# Interface edits in a nanobody designed against adhesion G protein-coupled receptor E3

The target was the GAIN-B domain of human adhesion G protein-coupled receptor E3.

Target sequence: KVLKIQNDSVAIETQAITDNCSEERKTFNLNVQMNSMDIRCSDIIQGDTQGPSAIAFISYSSLGNIINATFFEEMDKKDQVYLNSQVVSAAIGPKRNVSLSKSVTLTFQHVKMTPSTKKVFCVYWKSTGQGSQWSRDGCFLIHVNKSHTMCNCSHLSSFAVLMALTSQE

Starting nanobody, numbered sequentially along the chain: QVQLQESGGGLVQAGGSLRLSCAASGFTSRKNFLGWYRQAPGKEREFVAAITGRGNERYADSVKGRFTISRDNAKNTVYLQMNSLKPEDTAVYYCAASIRSRDGDILYWGQGTQVTVSS

This is the structural model for those sequences.
């Protein structure tokens, strides 16, 4: 079962999974507005679950204007860091606080079709005691070209791609 | 110093199999990605497959079900088992590593190995 919802602000794909994880369905692919996510079936279907499980993949059209590159603390402020993807989110229901035994793979369409020579950061939205921020912990670059970035992340959260100009220093 | 050395390319008949190897050195972190890309003459380099240190595998749609990526962490080597080869798989195959740096993750490339699939 696949459900898609879209308006000016968000695009959502959900899949309800009622089958056991078979060899043919080891991974699930979800797509919203040219962004995609692959997640393992075993991370969606938890062994003692008493009913259907579901995975949601959400893309936000304007959230990056609010939670933007200024929340990325790992770079010196002199670097010109910018958000080059929509913000996306993933959630598994009905259970909360799911720990992934494997990672998720995300493919983002770039907002700006830019040369691949820029510094590229795969990030997730991390909550801390002093506020929330973009963090690279557990997110790794797999592939990048002029139009897309592929990231592998060990979190189930909100995600984005940040880029910086290659500085002369 | 990061070094990637591919081997195992060659000429094979359609429907046949080849196994590519890539020996990596200069890094040992199990959190780094290793993967395979290919480039046919006159075309852009395209993603083929990748594997994390945790064993997560990803494949391009064009090779799913035919190619299998695997990794030997003790040897820091990644393999690509290519079955049911087609003439369309003819390309230079490059090993690549994604390595964490303070300036972002950096992709490093090997020199490539030629795979030719004849009809």
């Amino acid at each position: 079962k696949v459900l898609k919802i879209q308006n000016d602000s968000v695009a959502i794909e959900t899949q309800a999974i009622t089958d056991n994880c078979s060899e043919e369905r080891k991974t699930f692919n979800l797509n919203v507005q040219m962004n995609s996510m692959d997640i393992r079936c075993s991370d969606i279907i938890q062994g003692d679950t008493q009913g259907p499980s579901a995975i949601a993949f959400i893309s936000y059209s304007s959230l990056g204007n609010i939670i933007n590159a200024t929340f990325f603390e790992e770079m010196d402020k002199k670097d010109q860091v910018y958000l080059n993807s929509q913000v996306v989110s993933a959630a598994i229901g009905p259970k909360r606080n799911v720990s992934l035994s494997k990672s998720v793979t995300l493919t983002f369409q770039h907002v700006k079709m830019t040369p691949s020579t820029k510094k590229v950061f795969c990030v997730y939205w991390k909550s801390t005691g002093q506020g929330s921020q973009w963090s690279r912990d557990g997110c790794f670059l797999i592939h990048v070209n002029k139009s897309h970035t592929m990231c592998n992340c060990s979190h189930l959260s909100s995600f984005a791609v940040l880029m910086a100009l290659t500085s002369q220093e | 110093q990061v070094q990637l050395q591919e081997s195992g390319g060659g000429l094979v008949q359609a429907g046949g199999s080849l196994r590519l190897s890539c020996a990596a050195s200069g890094f040992t972190s199990r959190k780094n990605f290793l993967g395979w890309y290919r480039q046919a003459p006159g075309k852009e380099r395209e993603f083929v497959a990748a594997i994390t240190g945790r064993g997560n595998e990803r494949y391009a749609d064009s090779v799913k079900g035919r190619f299998t990526i695997s990794r030997d962490n003790a040897k820091n080597t990644v393999y690509l088992q290519m079955n049911s080869l087609k003439p369309e798989d003819t390309a230079v195959y490059y090993c690549a590593a994604s390595i964490r740096s303070r300036d972002g993750d950096i992709l490093y490339w090997g020199q490539g190995t030629q795979v030719t699939v004849s009809s």

All structures and changes in binding were predicted, not measured.

## 1. R100Y

The predicted outcome of R100Y, in CDR3, was a more stable complex. Binder Arg100 had contacted target Phe140 and the Cys139 backbone, but lay against the like-charged Arg136. Tyr100 kept only the Arg136 contact, while binder Asp103 switched its salt bridge from target Lys119 to Lys77. Relief of charge repulsion may have helped in this background. The variant became the parent sequence.

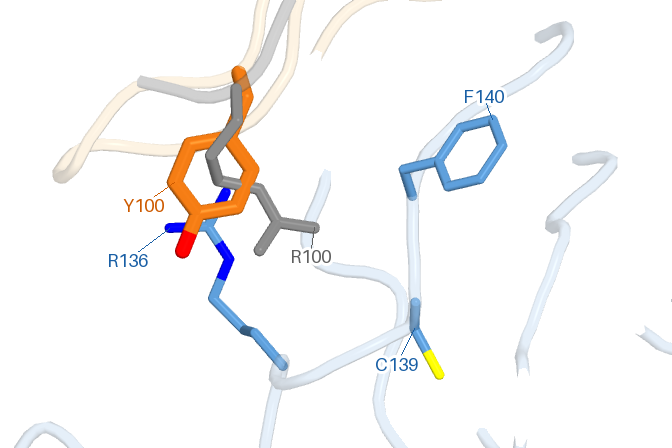
R100Y beside target Arg136, Cys139 and Phe140, with the old side chain gray, the new one orange and target residues blue. Throughout, dashed lines are the polar contacts of just the one model drawn; only those that persist from model to model count as bonds in the text.

## 2. F33T and R58F

With F33T and R58F introduced, predicted affinity rose sharply. In CDR1, Thr33 gave up packing against target Phe140, kept Ile142 and hydrogen-bonded to the Leu141 backbone. In CDR2, Phe58 lost arginine's hydrogen bond to target Thr105 but lay across Thr105, Ile142 and Asn152. An aromatic ring plausibly suited this uncharged strand surface, although neither edit was tested alone. Both were carried forward.

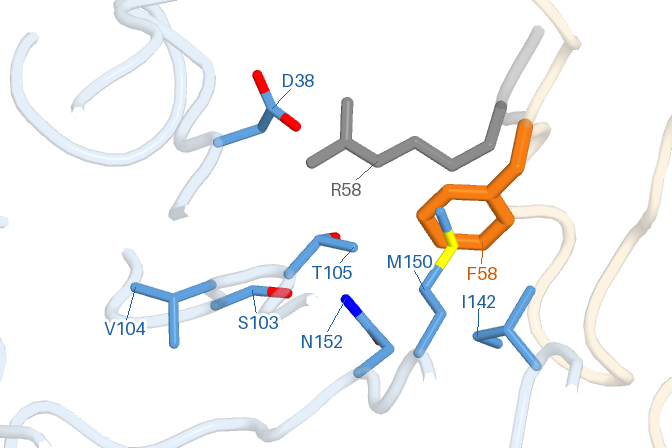
R58F among target residues including Thr105, Ile142 and Asn152.

## 3. Y100R and D103S

The Y100R/D103S variant was expected to bind about as well as the parent sequence. In CDR3, Arg100 regained target Phe140 and the Cys139 backbone, while Ser103 replaced a salt bridge to target Lys77 with a hydrogen bond to Lys119. Lost CDR1 contacts and renewed repulsion from target Arg136 may have offset the gains. Neither edit was kept.

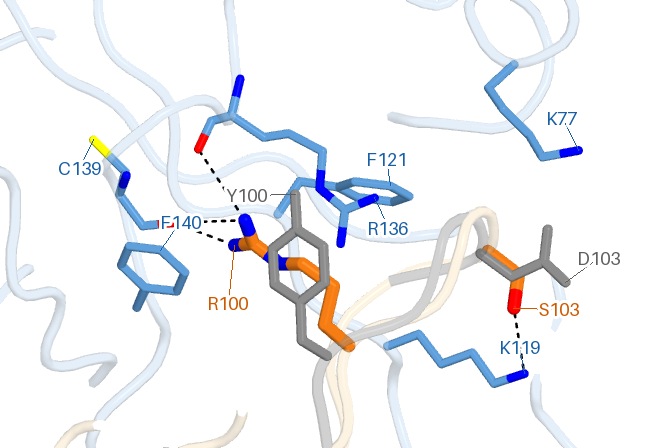
Y100R and D103S with target residues including Lys77, Lys119, Arg136 and Phe140.

## 4. N56T and S98I

As modelled, N56T and S98I probably left binding about as tight. In CDR2, Thr56 lost asparagine's marginal contacts with target Ser103 and Asn152. In CDR3, Ile98 reached target Ile142 as well as Leu141, but binder Thr33 lost both residues, suggesting that contact was merely redistributed. The parent sequence was retained.

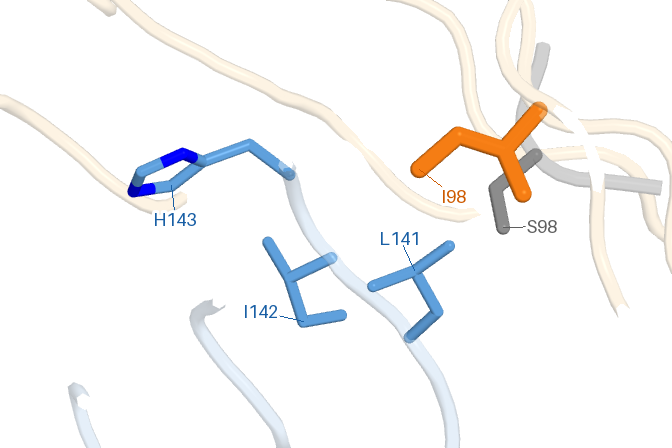
S98I beside target Leu141, Ile142 and His143.

## 5. Y100R

Swapping in Y100R alone was predicted to give a roughly equivalent binder. Arg100 again added contacts with target Phe140 and the Cys139 backbone, at the price of a like charge near Arg136, while binder Lys31 and Thr33 lost contacts. Tyrosine's earlier advantage therefore appeared to depend on the surrounding sequence. Tyr100 stayed.

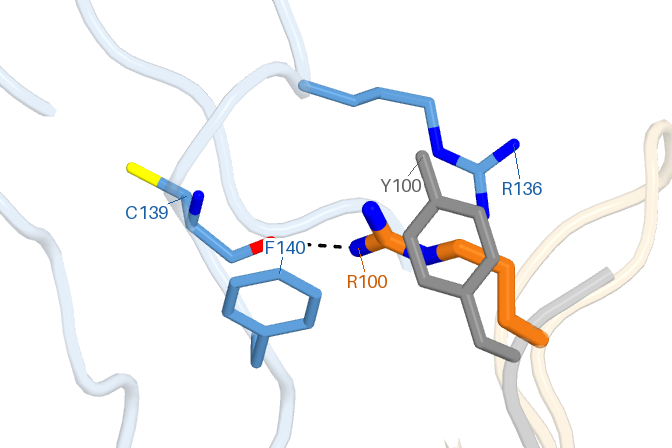
Y100R beside target Arg136, Cys139 and Phe140.

## 6. T52L and L107W

The T52L/L107W mutant showed diminished predicted binding. In CDR2, Thr52 had only grazed target Ile142, whereas Leu52 met Phe140 and Asn152. In CDR3, Trp107 spread from target Val144 along the strand to Leu141. However, binder Thr33 lost target Ile142, and binder Asp103 lost its salt bridge, so the added bulk may have disturbed other interactions. Both edits were dropped.

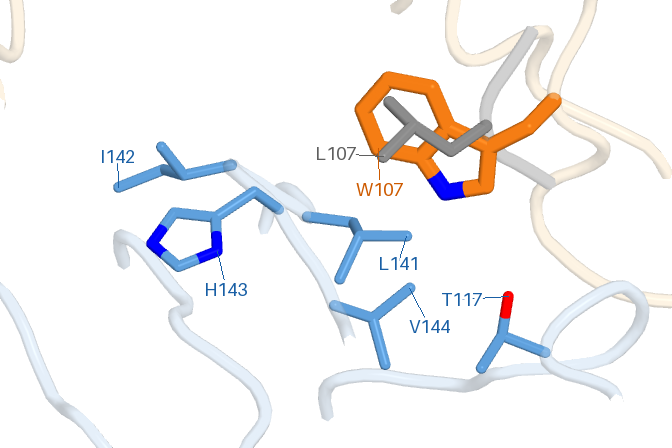
L107W beside target Thr117 and the strand from Leu141 to Val144.

## 7. F58Y and D105Y

The computed outcome of F58Y and D105Y was a greatly destabilized complex. Binder Phe58 had covered target Thr105, Ile142 and Asn152. In CDR3, Asp105 had formed a salt bridge with target Arg136, paired with the Val120 backbone and touched Leu141. The variant could not be placed reliably, leaving its contacts unknown. Loss of the charge pair or a poorly accommodated hydroxyl at position 58 could have contributed. Neither edit was kept.

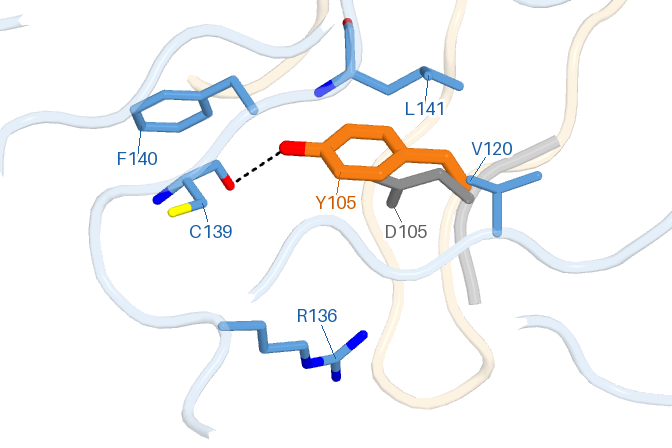
D105Y with target residues including Val120, Arg136 and Leu141.

## 8. Y100R and L107Y

With Y100R and L107Y introduced, predicted affinity fell. Binder Arg100 resumed its earlier contacts, and Tyr107 left target Val144 for Leu141, Ile142 and His143. Binder Thr33 lost both of its contacts with that strand. Since Y100R alone had been neutral, Tyr107 or the pairing was the likely cause. The parent sequence stood.

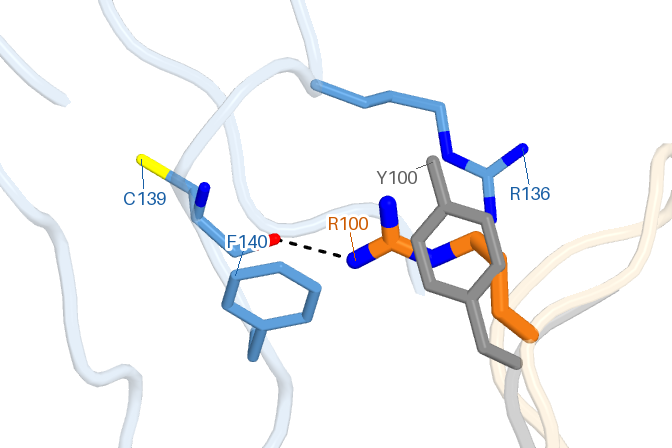
Y100R with target Arg136, Cys139 and Phe140.

## 9. T33W and S101M

The T33W/S101M variant was expected to bind far less avidly than the parent sequence. Binder Trp33 added packing against target Phe140, and Met101 in CDR3 preserved the hydrogen bond from its backbone to target Arg136. Binder Lys31, Phe47 and Phe58 lost target Phe140, His143 and Thr105, respectively. The large indole may have shifted the interface, although its effect was not isolated. Both edits were discarded.

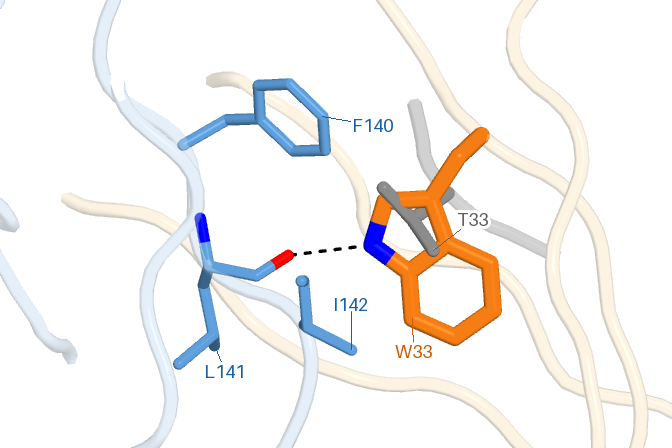
T33W beside target Phe140, Leu141 and Ile142.

## 10. R54D, S98I and Y100R

As modelled, R54D, S98I and Y100R probably left the nanobody binding more tightly. Binder Ile98 extended nonpolar packing from target Leu141 to Ile142, and Arg100 recovered target Phe140 and the Cys139 backbone. Position 54 in CDR2 made no lasting contact before or after. S98I and Y100R had each appeared in neutral variants, so the gain may have reflected their combination or the charge reversal at position 54. All three entered the parent sequence.

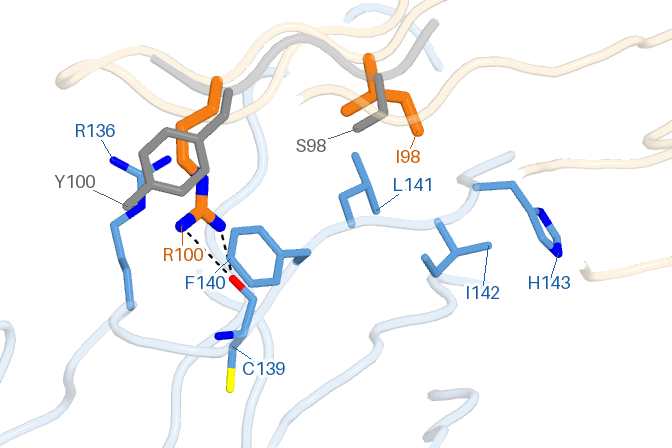
Y100R and S98I beside target Arg136 and the strand from Cys139 to His143.

## 11. L107Y

Swapping in L107Y was predicted to leave an about equally good binder. Binder Leu107 had only brushed target Ser116 and Val144, whereas Tyr107 rested against Val144 and hydrogen-bonded to its backbone. CDR1 contacts returned, but binder Phe58, Ile98 and Ile106 each lost packing, apparently cancelling the benefit. Leu107 was retained.

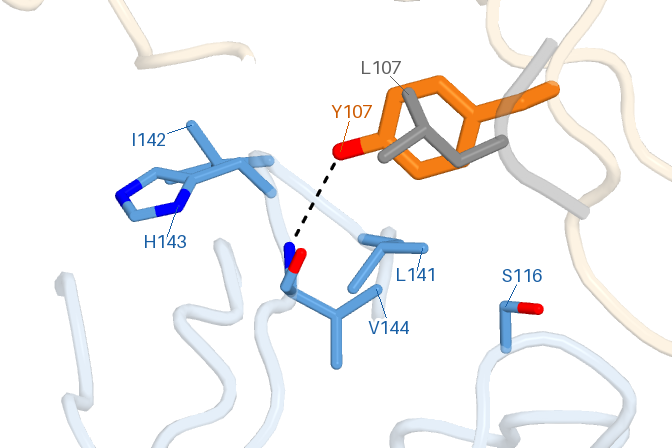
L107Y with target residues including Ser116, His143 and Val144.

## 12. R30G and I106E

The R30G/I106E mutant showed slightly enhanced predicted binding. Position 30 in CDR1 had no persistent target contact in either form. In CDR3, Glu106 lost target Gln168 but remained against Lys119. A carboxylate may have suited that lysine, although no salt bridge appeared and the edits were not separated. Both were carried forward.

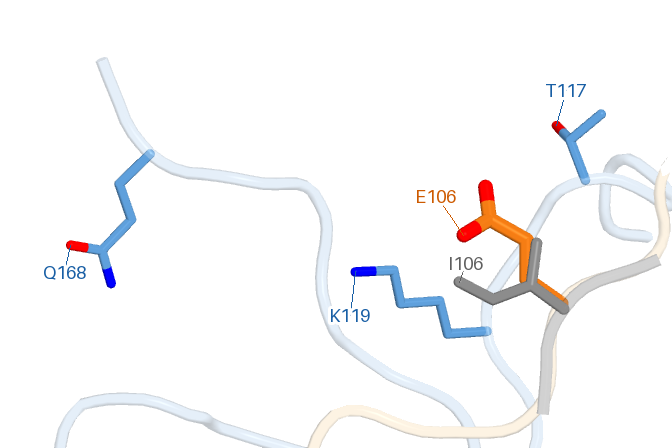
I106E beside target Thr117, Lys119 and Gln168.

## 13. N56T and L107Y

The predicted outcome of N56T and L107Y was a slightly less stable complex. Binder Thr56 traded glancing contacts with target Ser103 and Asn152 for one with Arg40, and binder Tyr107 again added a hydrogen bond to the target Val144 backbone. Binder Thr33 regained its strand contacts, but Phe58 lost target Asn152, possibly outweighing these gains. Neither edit was adopted.

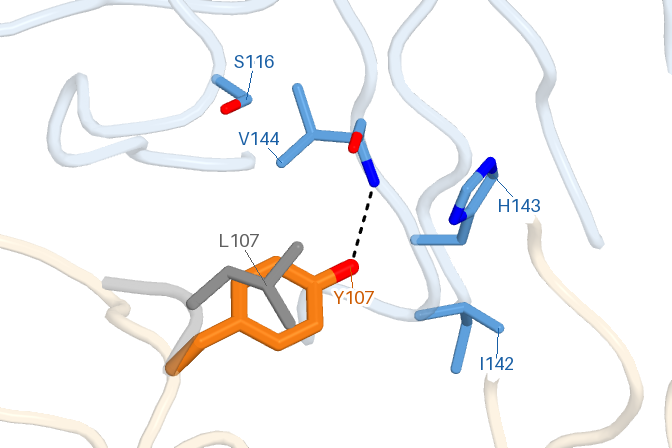
L107Y beside target Ser116, Ile142, His143 and Val144.

## 14. K31I, G53R and I99V

With K31I, G53R and I99V introduced, one in each CDR, computed affinity held about steady. None of these positions consistently touched the target before or after, which may explain the tolerance. New contacts from binder Asn32 and Thr33 to target Phe140 through Ile142 brought no evident benefit. The parent sequence was unchanged.

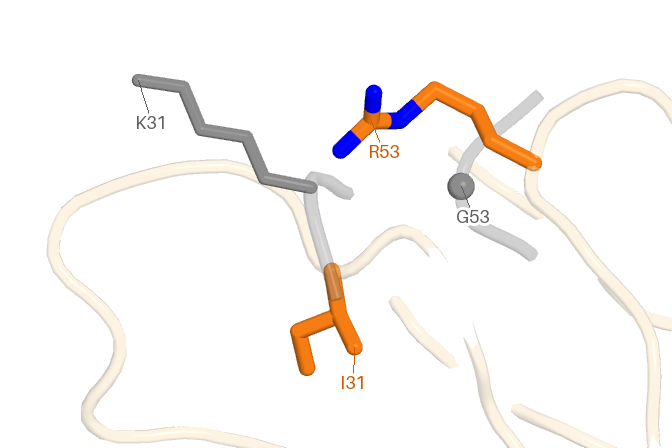
K31I and G53R, with no target residue near enough to be drawn.

## The resulting design and the target's preferences

Variant 12 was the best overall, with a confidently modelled interface and far stronger predicted binding than the starting nanobody. It carried R30G, F33T, R54D, R58F, S98I and I106E, with position 100 restored to arginine.

Final sequence: QVQLQESGGGLVQAGGSLRLSCAASGFTSGKNTLGWYRQAPGKEREFVAAITGDGNEFYADSVKGRFTISRDNAKNTVYLQMNSLKPEDTAVYYCAAIIRSRDGDELYWGQGTQVTVSS

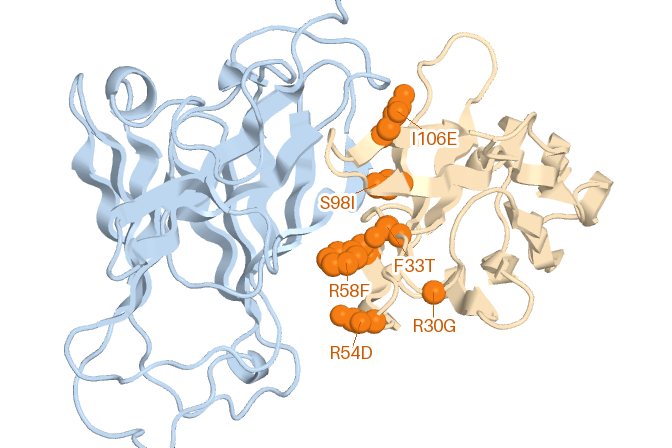
The final complex, with the target pale blue, the binder pale orange and side chains that differ from the start as orange spheres.

The predictions favored nonpolar coverage of the target strand from Cys139 to Val144 and its neighbors. Binder Phe58 supplied an aromatic ring over target Thr105, Ile142 and Asn152, while framework Tyr37 and Phe47 met target His143. The aliphatic binder residues Ile98 and Leu107 covered target Leu141, Ile142 and Val144.

Near the target's basic residues, the favored design carried acids: binder Asp105 paired with target Arg136, and binder Glu106 lay against target Lys119. Backbone hydrogen bonds from binder Ser101 and Asp105 also held CDR3, and position 100 accepted tyrosine or arginine, depending on context.

The predictions favored a small residue at binder position 33 and gave no reason to enlarge Leu107. They disfavored T33W with S101M, T52L with L107W, and F58Y with D105Y, although the edits within each pair were not separated. Extra bulk appeared best avoided wherever its new contacts came at the expense of existing ones.